Fitting a nanobody to chitooligosaccharide deacetylase

The binder, a nanobody, covers a largely helical surface of a chitooligosaccharide deacetylase from Pseudomonadota, where hydrophobic side chains lie among polar and charged ones. Every structure and binding verdict here is computed rather than measured.

Target: MPDRRRWKPSPLIRGSMALHAAAALGAVAAPAGWPWALAAVVGNHALLGAVGLWPRSGLLGPNLTRLPAANAGLGQVGLCFDDGPDPAVTPAVLDLLDATGAKASFFCIGDRAALHPGIVRDIVRRGHGVENHTRRHPKSFATFGPSAIRREVGEAQRLLHDLTGRPPRFFKAPAGLRNPLLEPVLAEMGLRLTTWTRRGYDTVWRDPARVTRRLTRGLAAGDLLMLHDGSAARAASGRAVALEVLPVLLDQLSTRGLTAVSLDGVPNA

Starting binder: DVQLQASGGGSVQAGGSLRLSCVASQNNKEGKLSGWYRQVPGSQRERVALIILEYISYAGSVEGRFTISRDNAKNSIYLQMNNLKPEDSAVYYCRANFGRTYWGQGTQVTVSS

The predicted pose of the binder on its target:
């Protein structure tokens, strides 16, 4: 069910479009000045590229880094798990969420979801969200043109919709890195770009206490927290470090009167 | 609603042991009796030990000395505290999550040097 939205270029994108128009007109009106027109365009593309490498930036378009004010007013904290499903990790995450009454959103990689359709259906059946994290999680995603972006995002979108019976509403880019061509494609598909308030670095840090401190530093209602149920580092126990973190994280939310929720309650944009 | 009855506190010399118990009035929610906390006057309540499903976590200051356990048939959790130190002196609270957080009344632990 695609609820396409109209792409609204950000101020930076509108300014970039105006710059390109001025450079083109200047090159026609005063051809001898073409090196300045080229330098302006090259500089602008470098700027846009640098902004795309800043995951939490809103300069390329809307970027959900926190829950909306209404959800924050209810004492809610958004909880996300990326890169799953993983049969060694995801079911145990679901069990911990059930035991504590918490909900979360799972940003699934399409290829991993296809290998584990039962786990993906179980995520939804237990009342959690399933969201789009590309088909293949390509490391070079930030360099993709519109056709490649549509293919990666669109293939994952169709697969996850078929598995769960509902279309994903949110999208995370690999490592949070993207380019200006992503937002028009997301708008076309009715997807909202999502990143985080804080991430745990639980793909590299093996110490559960360190990950927990990172996630809970400045913890407040409306925070959007990220862990990994796929590709997580292993703690000294041999378990994915996220499994050691999650019980303590949920306890700290609860003792502060905060509730872990999925993105399901976030209004459509 | 839910009542949590904590007991087993008392006074003990450093190096001694105590065993705390917490019993919930409401049956049968696995993982709902979830842990022990402690509070010294003038400080925030701090985590001592958690038990959720098969996952157990201890504060670094008590790891190796304290053991949390659960008896679902008795709707109880326990905290075995060995090799007690004066800095362990506090009011100890048990915690449960039955749709919202519930705290026990607390039981005083005093460790004399």
């Amino acid at each position: 069910m695609p609820d396409r939205r109209r792409w609204k270029p950000s101020p930076l994108i509108r300014g970039s479009m105006a710059l390109h128009a001025a450079a083109a007109l200047g090159a026609v009106a005063a051809p001898a000045g073409w090196p300045w027109a080229l330098a302006a365009v090259v500089g602008n593309h470098a700027l846009l590229g640098a902004v795309g490498l800043w995951p939490r930036s809103g300069l390329l378009g809307p970027n959900l880094t926190r829950l909306p004010a209404a959800n924050a007013g209810l004492g809610q904290v958004g909880l996300c798990f990326d890169d799953g499903p993983d049969p060694a990790v995801t079911p145990a995450v679901l069990d911990l969420l059930d035991a504590t009454g918490a909900k979360a959103s799972f940003f699934c990689i399409g290829d991993r979801a296809a290998l584990h359709p039962g786990i993906v259906r179980d995520i939804v059946r237990r009342g959690h969200g399933v969201e789009n994290h590309t088909r293949r999680h390509p490391k070079s995603f930030a360099t993709f043109g519109p056709s490649a972006i549509r293919r990666e995002v669109g293939e994952a979108q169709r697969l996850l919709h078929d598995l769960t019976g509902r279309p994903p509403r949110f999208f995370k880019a690999p490592a949070g890195l993207r380019n200006p061509l992503l937002e028009p494609v997301l708008a076309e598909m009715g997807l909202r770009l999502t990143t985080w308030t804080r991430r745990g670095y639980d793909t590299v840090w093996r110490d559960p206490a360190r990950v927990t401190r990172r996630l809970t530093r400045g913890l407040a209602a409306g925070d959007l927290l990220m862990l990994h149920d796929g590709s997580a580092a292993r703690a000294a126990s041999g378990r994915a470090v996220a499994l050691e973190v999650l019980p303590v994280l949920l306890d700290q939310l609860s003792t502060r009167g905060l509730t872990a929720v999925s993105l399901d309650g976030v209004p459509n944009a | 609603d839910v009542q949590l009855q904590a007991s087993g506190g008392g006074s003990v010399q450093a190096g001694g042991s105590l065993r705390l118990s917490c019993v919930a009035s409401q049956n049968n929610k696995e993982g709902k009796l979830s842990g022990w906390y402690r509070q010294v006057p003038g400080s925030q309540r701090e985590r001592v030990a958690l038990i959720i499903l098969e996952y157990i976590s201890y504060a670094g200051s008590v790891e190796g000395r304290f053991t949390i356990s659960r008896d679902n048939a008795k709707n109880s959790i326990y905290l075995q505290m060995n090799n007690l130190k004066p800095e362990d002196s506090a009011v100890y609270y048990c915690r449960a999550n039955f749709g919202r957080t519930y705290w026990g009344q607390g039981t005083q632990v005093t460790v004399s040097s």

Numbering runs sequentially along each chain, not by an antibody scheme. Swaps are always in the binder, and each trial builds on the best design so far, the parent sequence.

1. Does swapping Leu50 to Val and Tyr55 to Phe make the binder stick better? In CDR2, Leu50 rests on target Val248 and Asp251, and Tyr55 on target Leu96, Arg239, Leu243 and Pro247. No, predicted binding is far worse. No reliable pose emerges, so the shorter side chain and the missing hydroxyl both remain suspects.

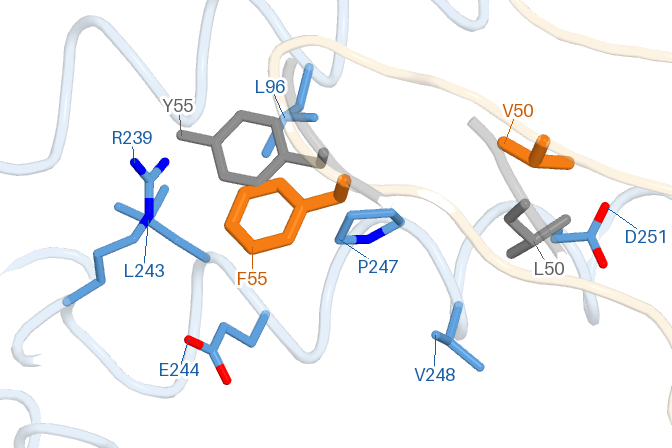
Leu50 to Val and Tyr55 to Phe near target Leu96, Pro247 and Val248, with old side chains gray, new ones orange and target residues blue. The close-ups each come from a single predicted structure, whose polar contacts are dashed; some don't hold up in repeat predictions, and the text doesn't count them.

2. What verdict would you give Ile52 to Val? This CDR2 isoleucine touches target Leu96, Thr100 and Pro247. Favourable: predicted binding goes up, and Val52 joins the parent sequence. Valine keeps Leu96 and Pro247 while releasing Thr100, suggesting that a smaller branched side chain fits this hydrophobic spot more comfortably.

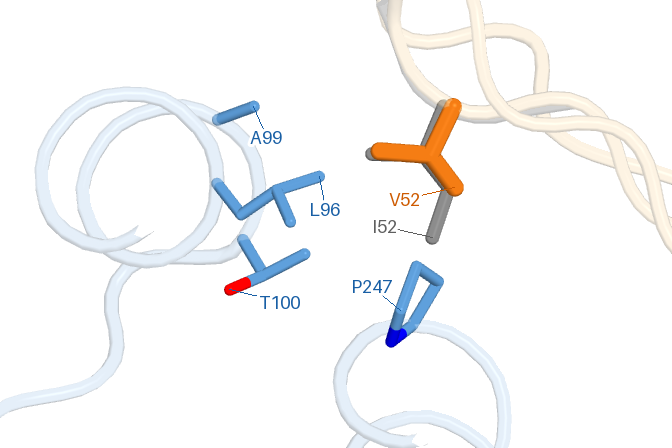
Ile52 to Val beside target Leu96, Thr100 and Pro247.

3. Is Ser34 to Ala with Phe98 to His an improvement or a regression? These residues, in CDR1 and CDR3 respectively, have no lasting hold on the target. Neither: the variant is predicted to perform on par, and the parent sequence stands. The replacements also stay clear, although binder Leu33 now meets target Thr100.

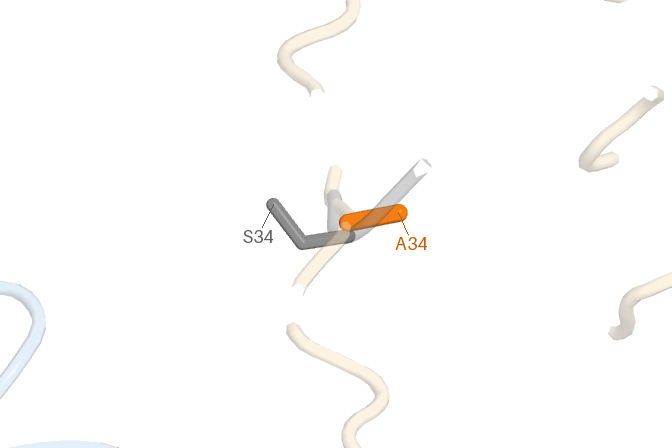
Ser34 to Ala, with no target residue close enough to draw.

4. Which way does binding move with Val52 to Ala and Arg95 to Val? Val52 touches target Leu96 and Pro247, while CDR3's Arg95 forms a salt bridge with target Asp251 and a hydrogen bond with Ser254. Downward, in the prediction, so both swaps are dropped. The binder sits differently, with Ala52 on target Ala92 and Leu96, and Val95 on target Ala99. Alanine may be too small to anchor the loop, but either swap could be responsible.

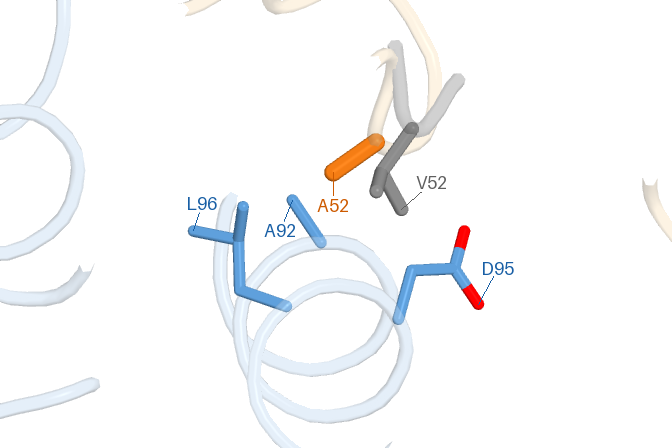
Val52 to Ala near target Ala92, Asp95 and Leu96, with the old binder laid onto the new pose.

5. Could Glu54 to Lys and Tyr55 to Ser change the binder's grip? CDR2's Glu54 pairs with target Arg239, and Tyr55 lies across target Leu96, Arg239, Leu243 and Pro247. Yes, the predicted grip loosens, and neither is kept. Lys54 loses the salt bridge, Ser55 only grazes Leu96 and Pro247, and binder Val52 leaves Pro247. Charge reversal and the lost ring probably outweigh new packing by binder Leu33 and Arg47.

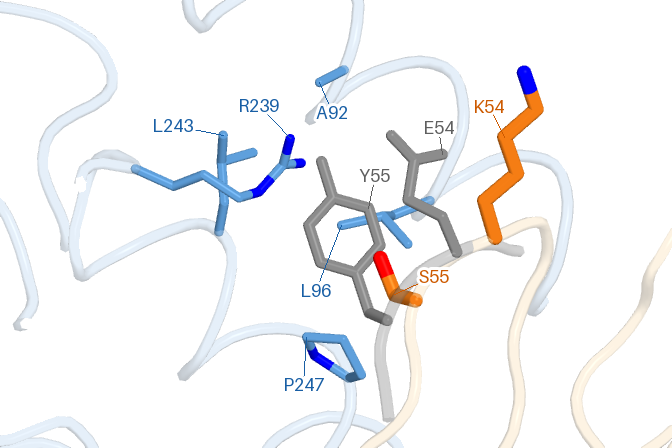
Glu54 to Lys and Tyr55 to Ser near target Leu96, Arg239, Leu243 and Pro247.

6. Do Lys29 to Ile and Leu33 to Met weaken or strengthen the grip? Neither CDR1 residue touches the target consistently. They strengthen the predicted grip, and both enter the parent sequence. Ile29 stays off the surface, but Met33 reaches target Thr100, Pro247, Leu250 and Asp251. Its long, flexible side chain is the likelier cause, though it is not tested alone.

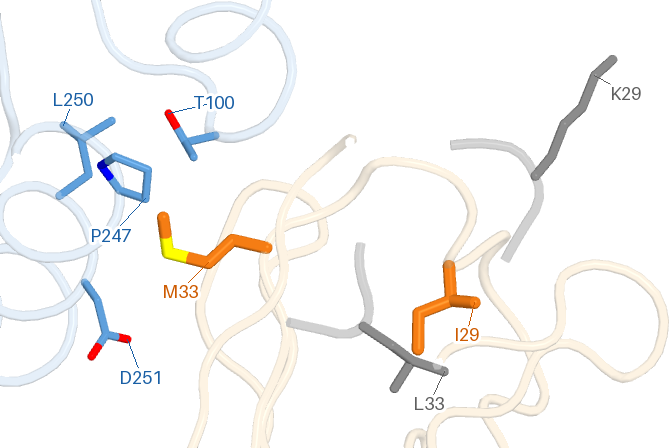
Lys29 to Ile and Leu33 to Met, with target Thr100, Pro247, Leu250 and Asp251 drawn and the old binder laid onto the new pose.

7. Would Val52 to Lys and Ser57 to Thr help the binder stick? Val52 sits against target Leu96 and Pro247, while CDR2's Ser57 brushes target Val248. No, predicted binding is much worse, and both are discarded. There is no trustworthy pose to inspect, but a long, charged lysine plausibly disrupts the hydrophobic spot that valine fills.

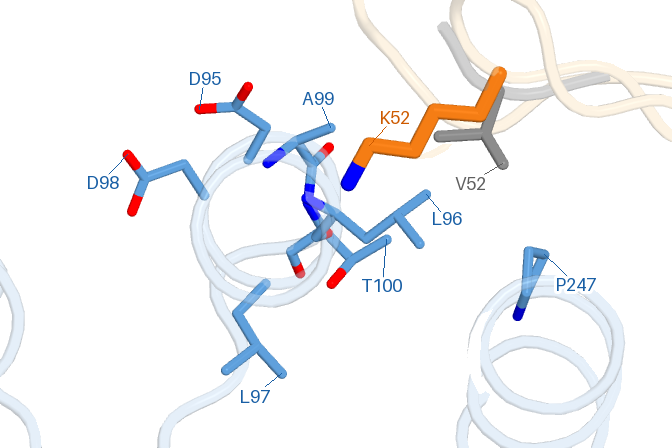
Val52 to Lys near target Leu96, Thr100 and Pro247, with the variant laid onto the earlier design's pose.

8. How would you judge Asn97 to Gln with Thr101 to Val? In CDR3, Asn97 skims target Thr100 and Ser254, and Thr101 hydrogen bonds to that serine. Favourably: predicted binding rises, and both carry forward. Gln97 hydrogen bonds to the backbone of target Thr100, and Val101 rests against Ser254, though binder Tyr37 and Arg95 stop packing against target Thr255. Glutamine's extra reach may help, but the credit cannot be divided.

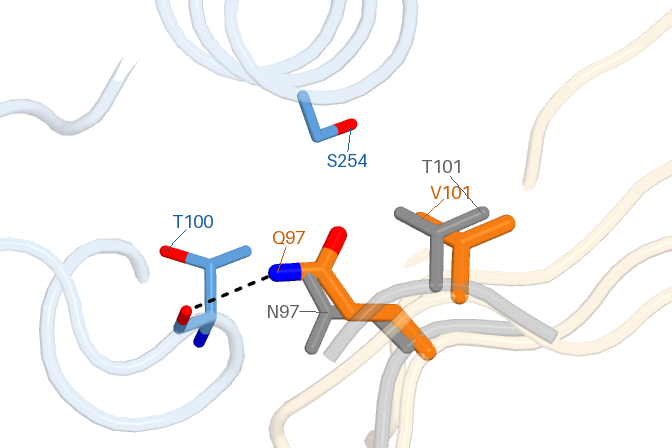
Asn97 to Gln and Thr101 to Val beside target Thr100 and Ser254.

9. Is Leu50 to Phe with Ser57 to Arg a step forward or back? Leu50 contacts target Pro247, Val248 and Asp251, and Ser57 grazes Val248. A predicted step back, leaving the parent sequence unchanged. Phe50 keeps the same partners, while Arg57 packs against Val248 and gains a salt bridge and backbone hydrogen bond with target Glu244. Binder Val52 loses target Pro247, however, so added bulk may unsettle the loop.

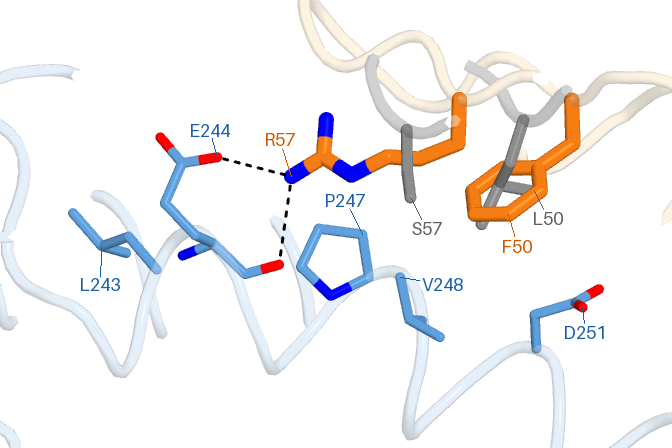
Leu50 to Phe and Ser57 to Arg near target Glu244, Pro247, Val248 and Asp251.

10. In which direction does Met33 to Trp shift binding? The methionine touches target Thr100, Pro247, Leu250 and Asp251. Predicted binding stays about level, so Met33 remains. Tryptophan trades Pro247 for target Ser254, and binder Tyr37 gains packing on Asp251 as binder Arg95 loses its salt bridge there. The site seems to accept a large ring without rewarding it.

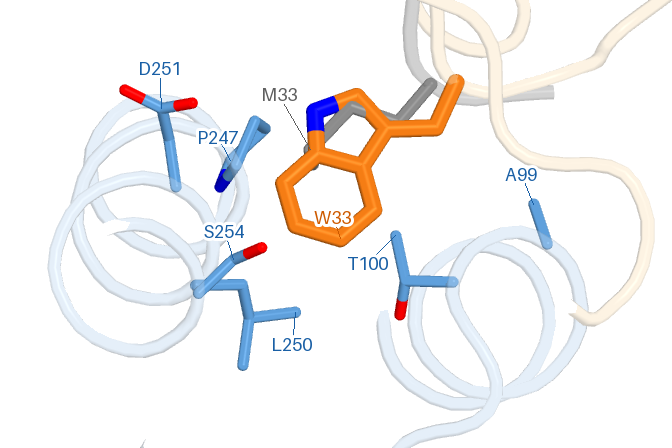
Met33 to Trp among target Thr100, Pro247, Leu250, Asp251 and Ser254.

11. Could Lys32 to Met and Leu53 to Tyr alter the grip? CDR1's Lys32 brushes target Ala99, and CDR2's Leu53 nestles against target Asp95, Leu96 and Ala99. Yes, the predicted grip loosens sharply, and neither is retained. Met32 makes no stable contact, Tyr53 keeps only Asp95, and binder Tyr55 slips off target Pro247. The ring probably fits this helix face less well than leucine.

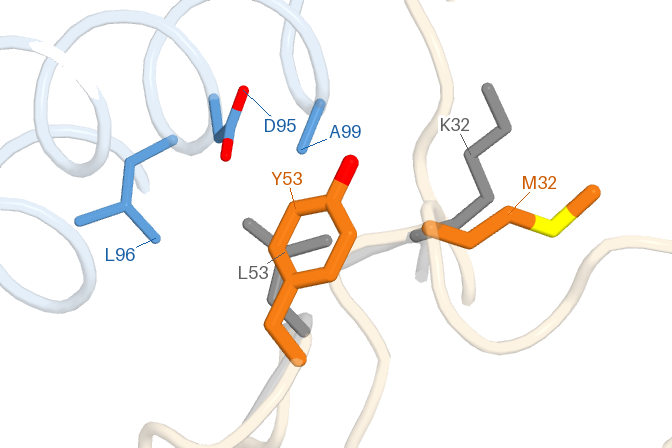
Lys32 to Met and Leu53 to Tyr near target Asp95, Leu96 and Ala99.

12. Do Gly31 to Phe and Ser57 to Lys tighten or loosen the hold? CDR1's Gly31 lightly touches target Ala99, as Ser57 does target Val248. They loosen the predicted hold and are set aside. Phe31 finds no partner, and binder Met33 loses target Pro247. Yet Lys57 packs against Val248 and forms a salt bridge and backbone hydrogen bond with target Glu244, and other contacts appear elsewhere, so the contacts do not readily explain the decline.

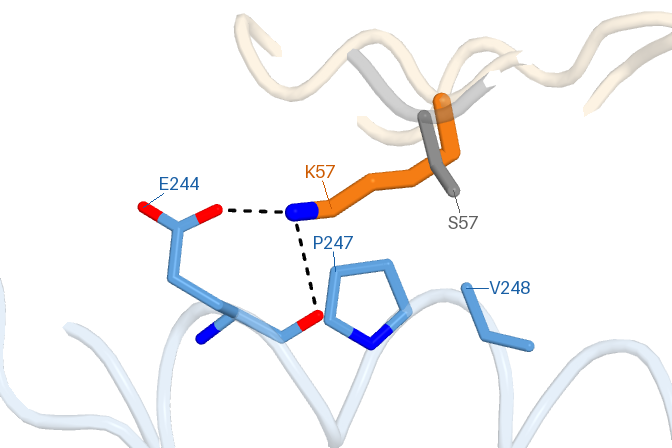
Ser57 to Lys beside target Glu244, Pro247 and Val248.

13. Does the binder stick better with Leu50 to Lys and Tyr55 to Val? Leu50 covers target Pro247, Val248 and Asp251, and Tyr55 covers target Leu96, Arg239 and Pro247. No, predicted binding falls steeply, and the parent sequence stays. No dependable pose results. Lysine may put charge against hydrophobic residues, while valine lacks tyrosine's reach and polar tip.

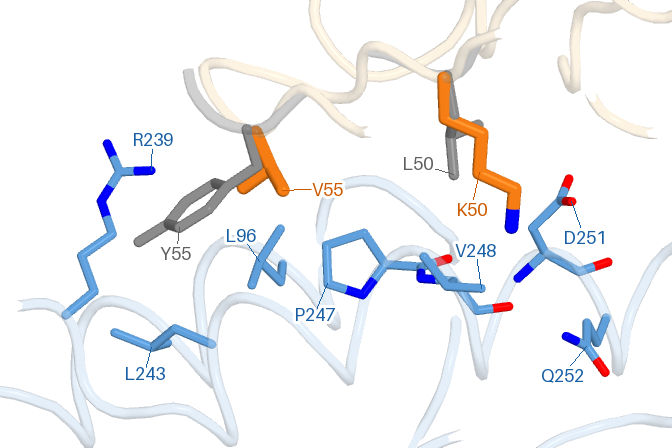
Leu50 to Lys and Tyr55 to Val near target Leu96, Pro247 and Val248, with the variant laid onto the earlier design's pose.

14. What is your verdict on Leu50 to Ile with Arg95 to Ser? Leu50 touches target Pro247, Val248 and Asp251, while Arg95 forms a salt bridge with Asp251 and hydrogen bonds with target Ser254 and Thr255. Favourable: predicted binding increases, and both are kept. Ile50 retains leucine's partners, and Ser95 leaves the interface. Binder Gln97 switches from target Thr100 to a hydrogen bond with Asp251, and binder Tyr37 and Val101 settle against Thr255. Removing arginine may make room for these neighbours, though isoleucine could contribute too.

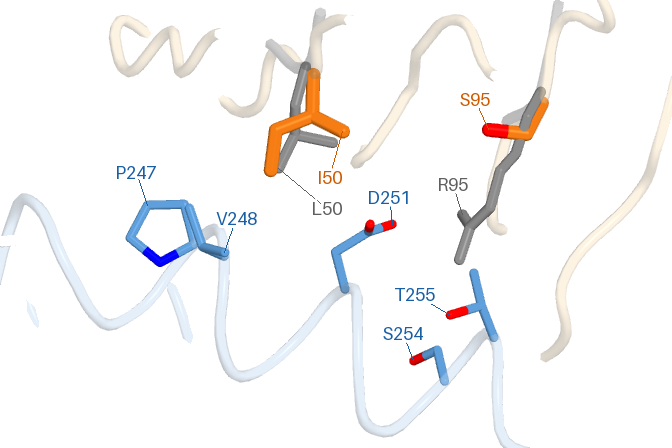
Leu50 to Ile and Arg95 to Ser near target Pro247, Val248, Asp251, Ser254 and Thr255.

The best design overall carries Ile29, Met33, Ile50, Val52, Ser95, Gln97 and Val101. It is predicted to bind far better than the start, with a confidently modelled interface.

Final binder: DVQLQASGGGSVQAGGSLRLSCVASQNNIEGKMSGWYRQVPGSQRERVAIIVLEYISYAGSVEGRFTISRDNAKNSIYLQMNNLKPEDSAVYYCSAQFGRVYWGQGTQVTVSS

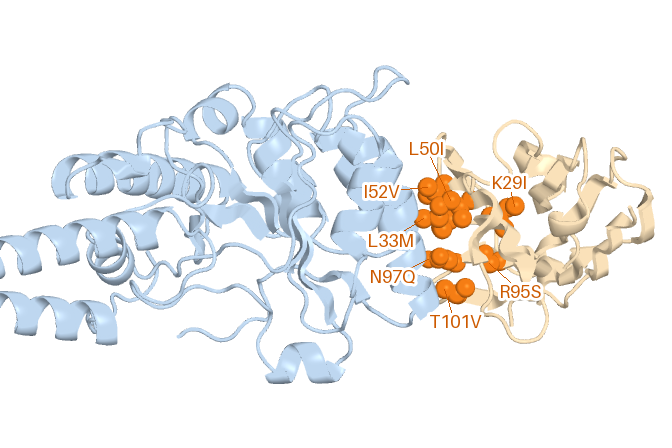
The final complex, with the target pale blue, the binder pale orange and side chains that differ from the start as orange spheres.

For this target, the predictions favor well-fitted hydrophobic side chains over its Leu96, Pro247 and Val248: isoleucine at binder position 50, valine at 52, leucine at 53 and tyrosine at 55, with methionine or tryptophan at 33 reaching target Thr100. Around target Asp251, Ser254 and Thr255, they favor neutral hydrogen bonds from binder Tyr37 and Gln97 and packing from binder Val101 and Trp103; the salt bridge from position 95 appears dispensable.

They argue against lysine at binder positions 50 or 52, larger rings at 50 or 53, replacing Tyr55, and reaching for target Glu244 with a positive charge at 57. Each of those warnings comes from paired swaps, so none is pinned on one residue alone.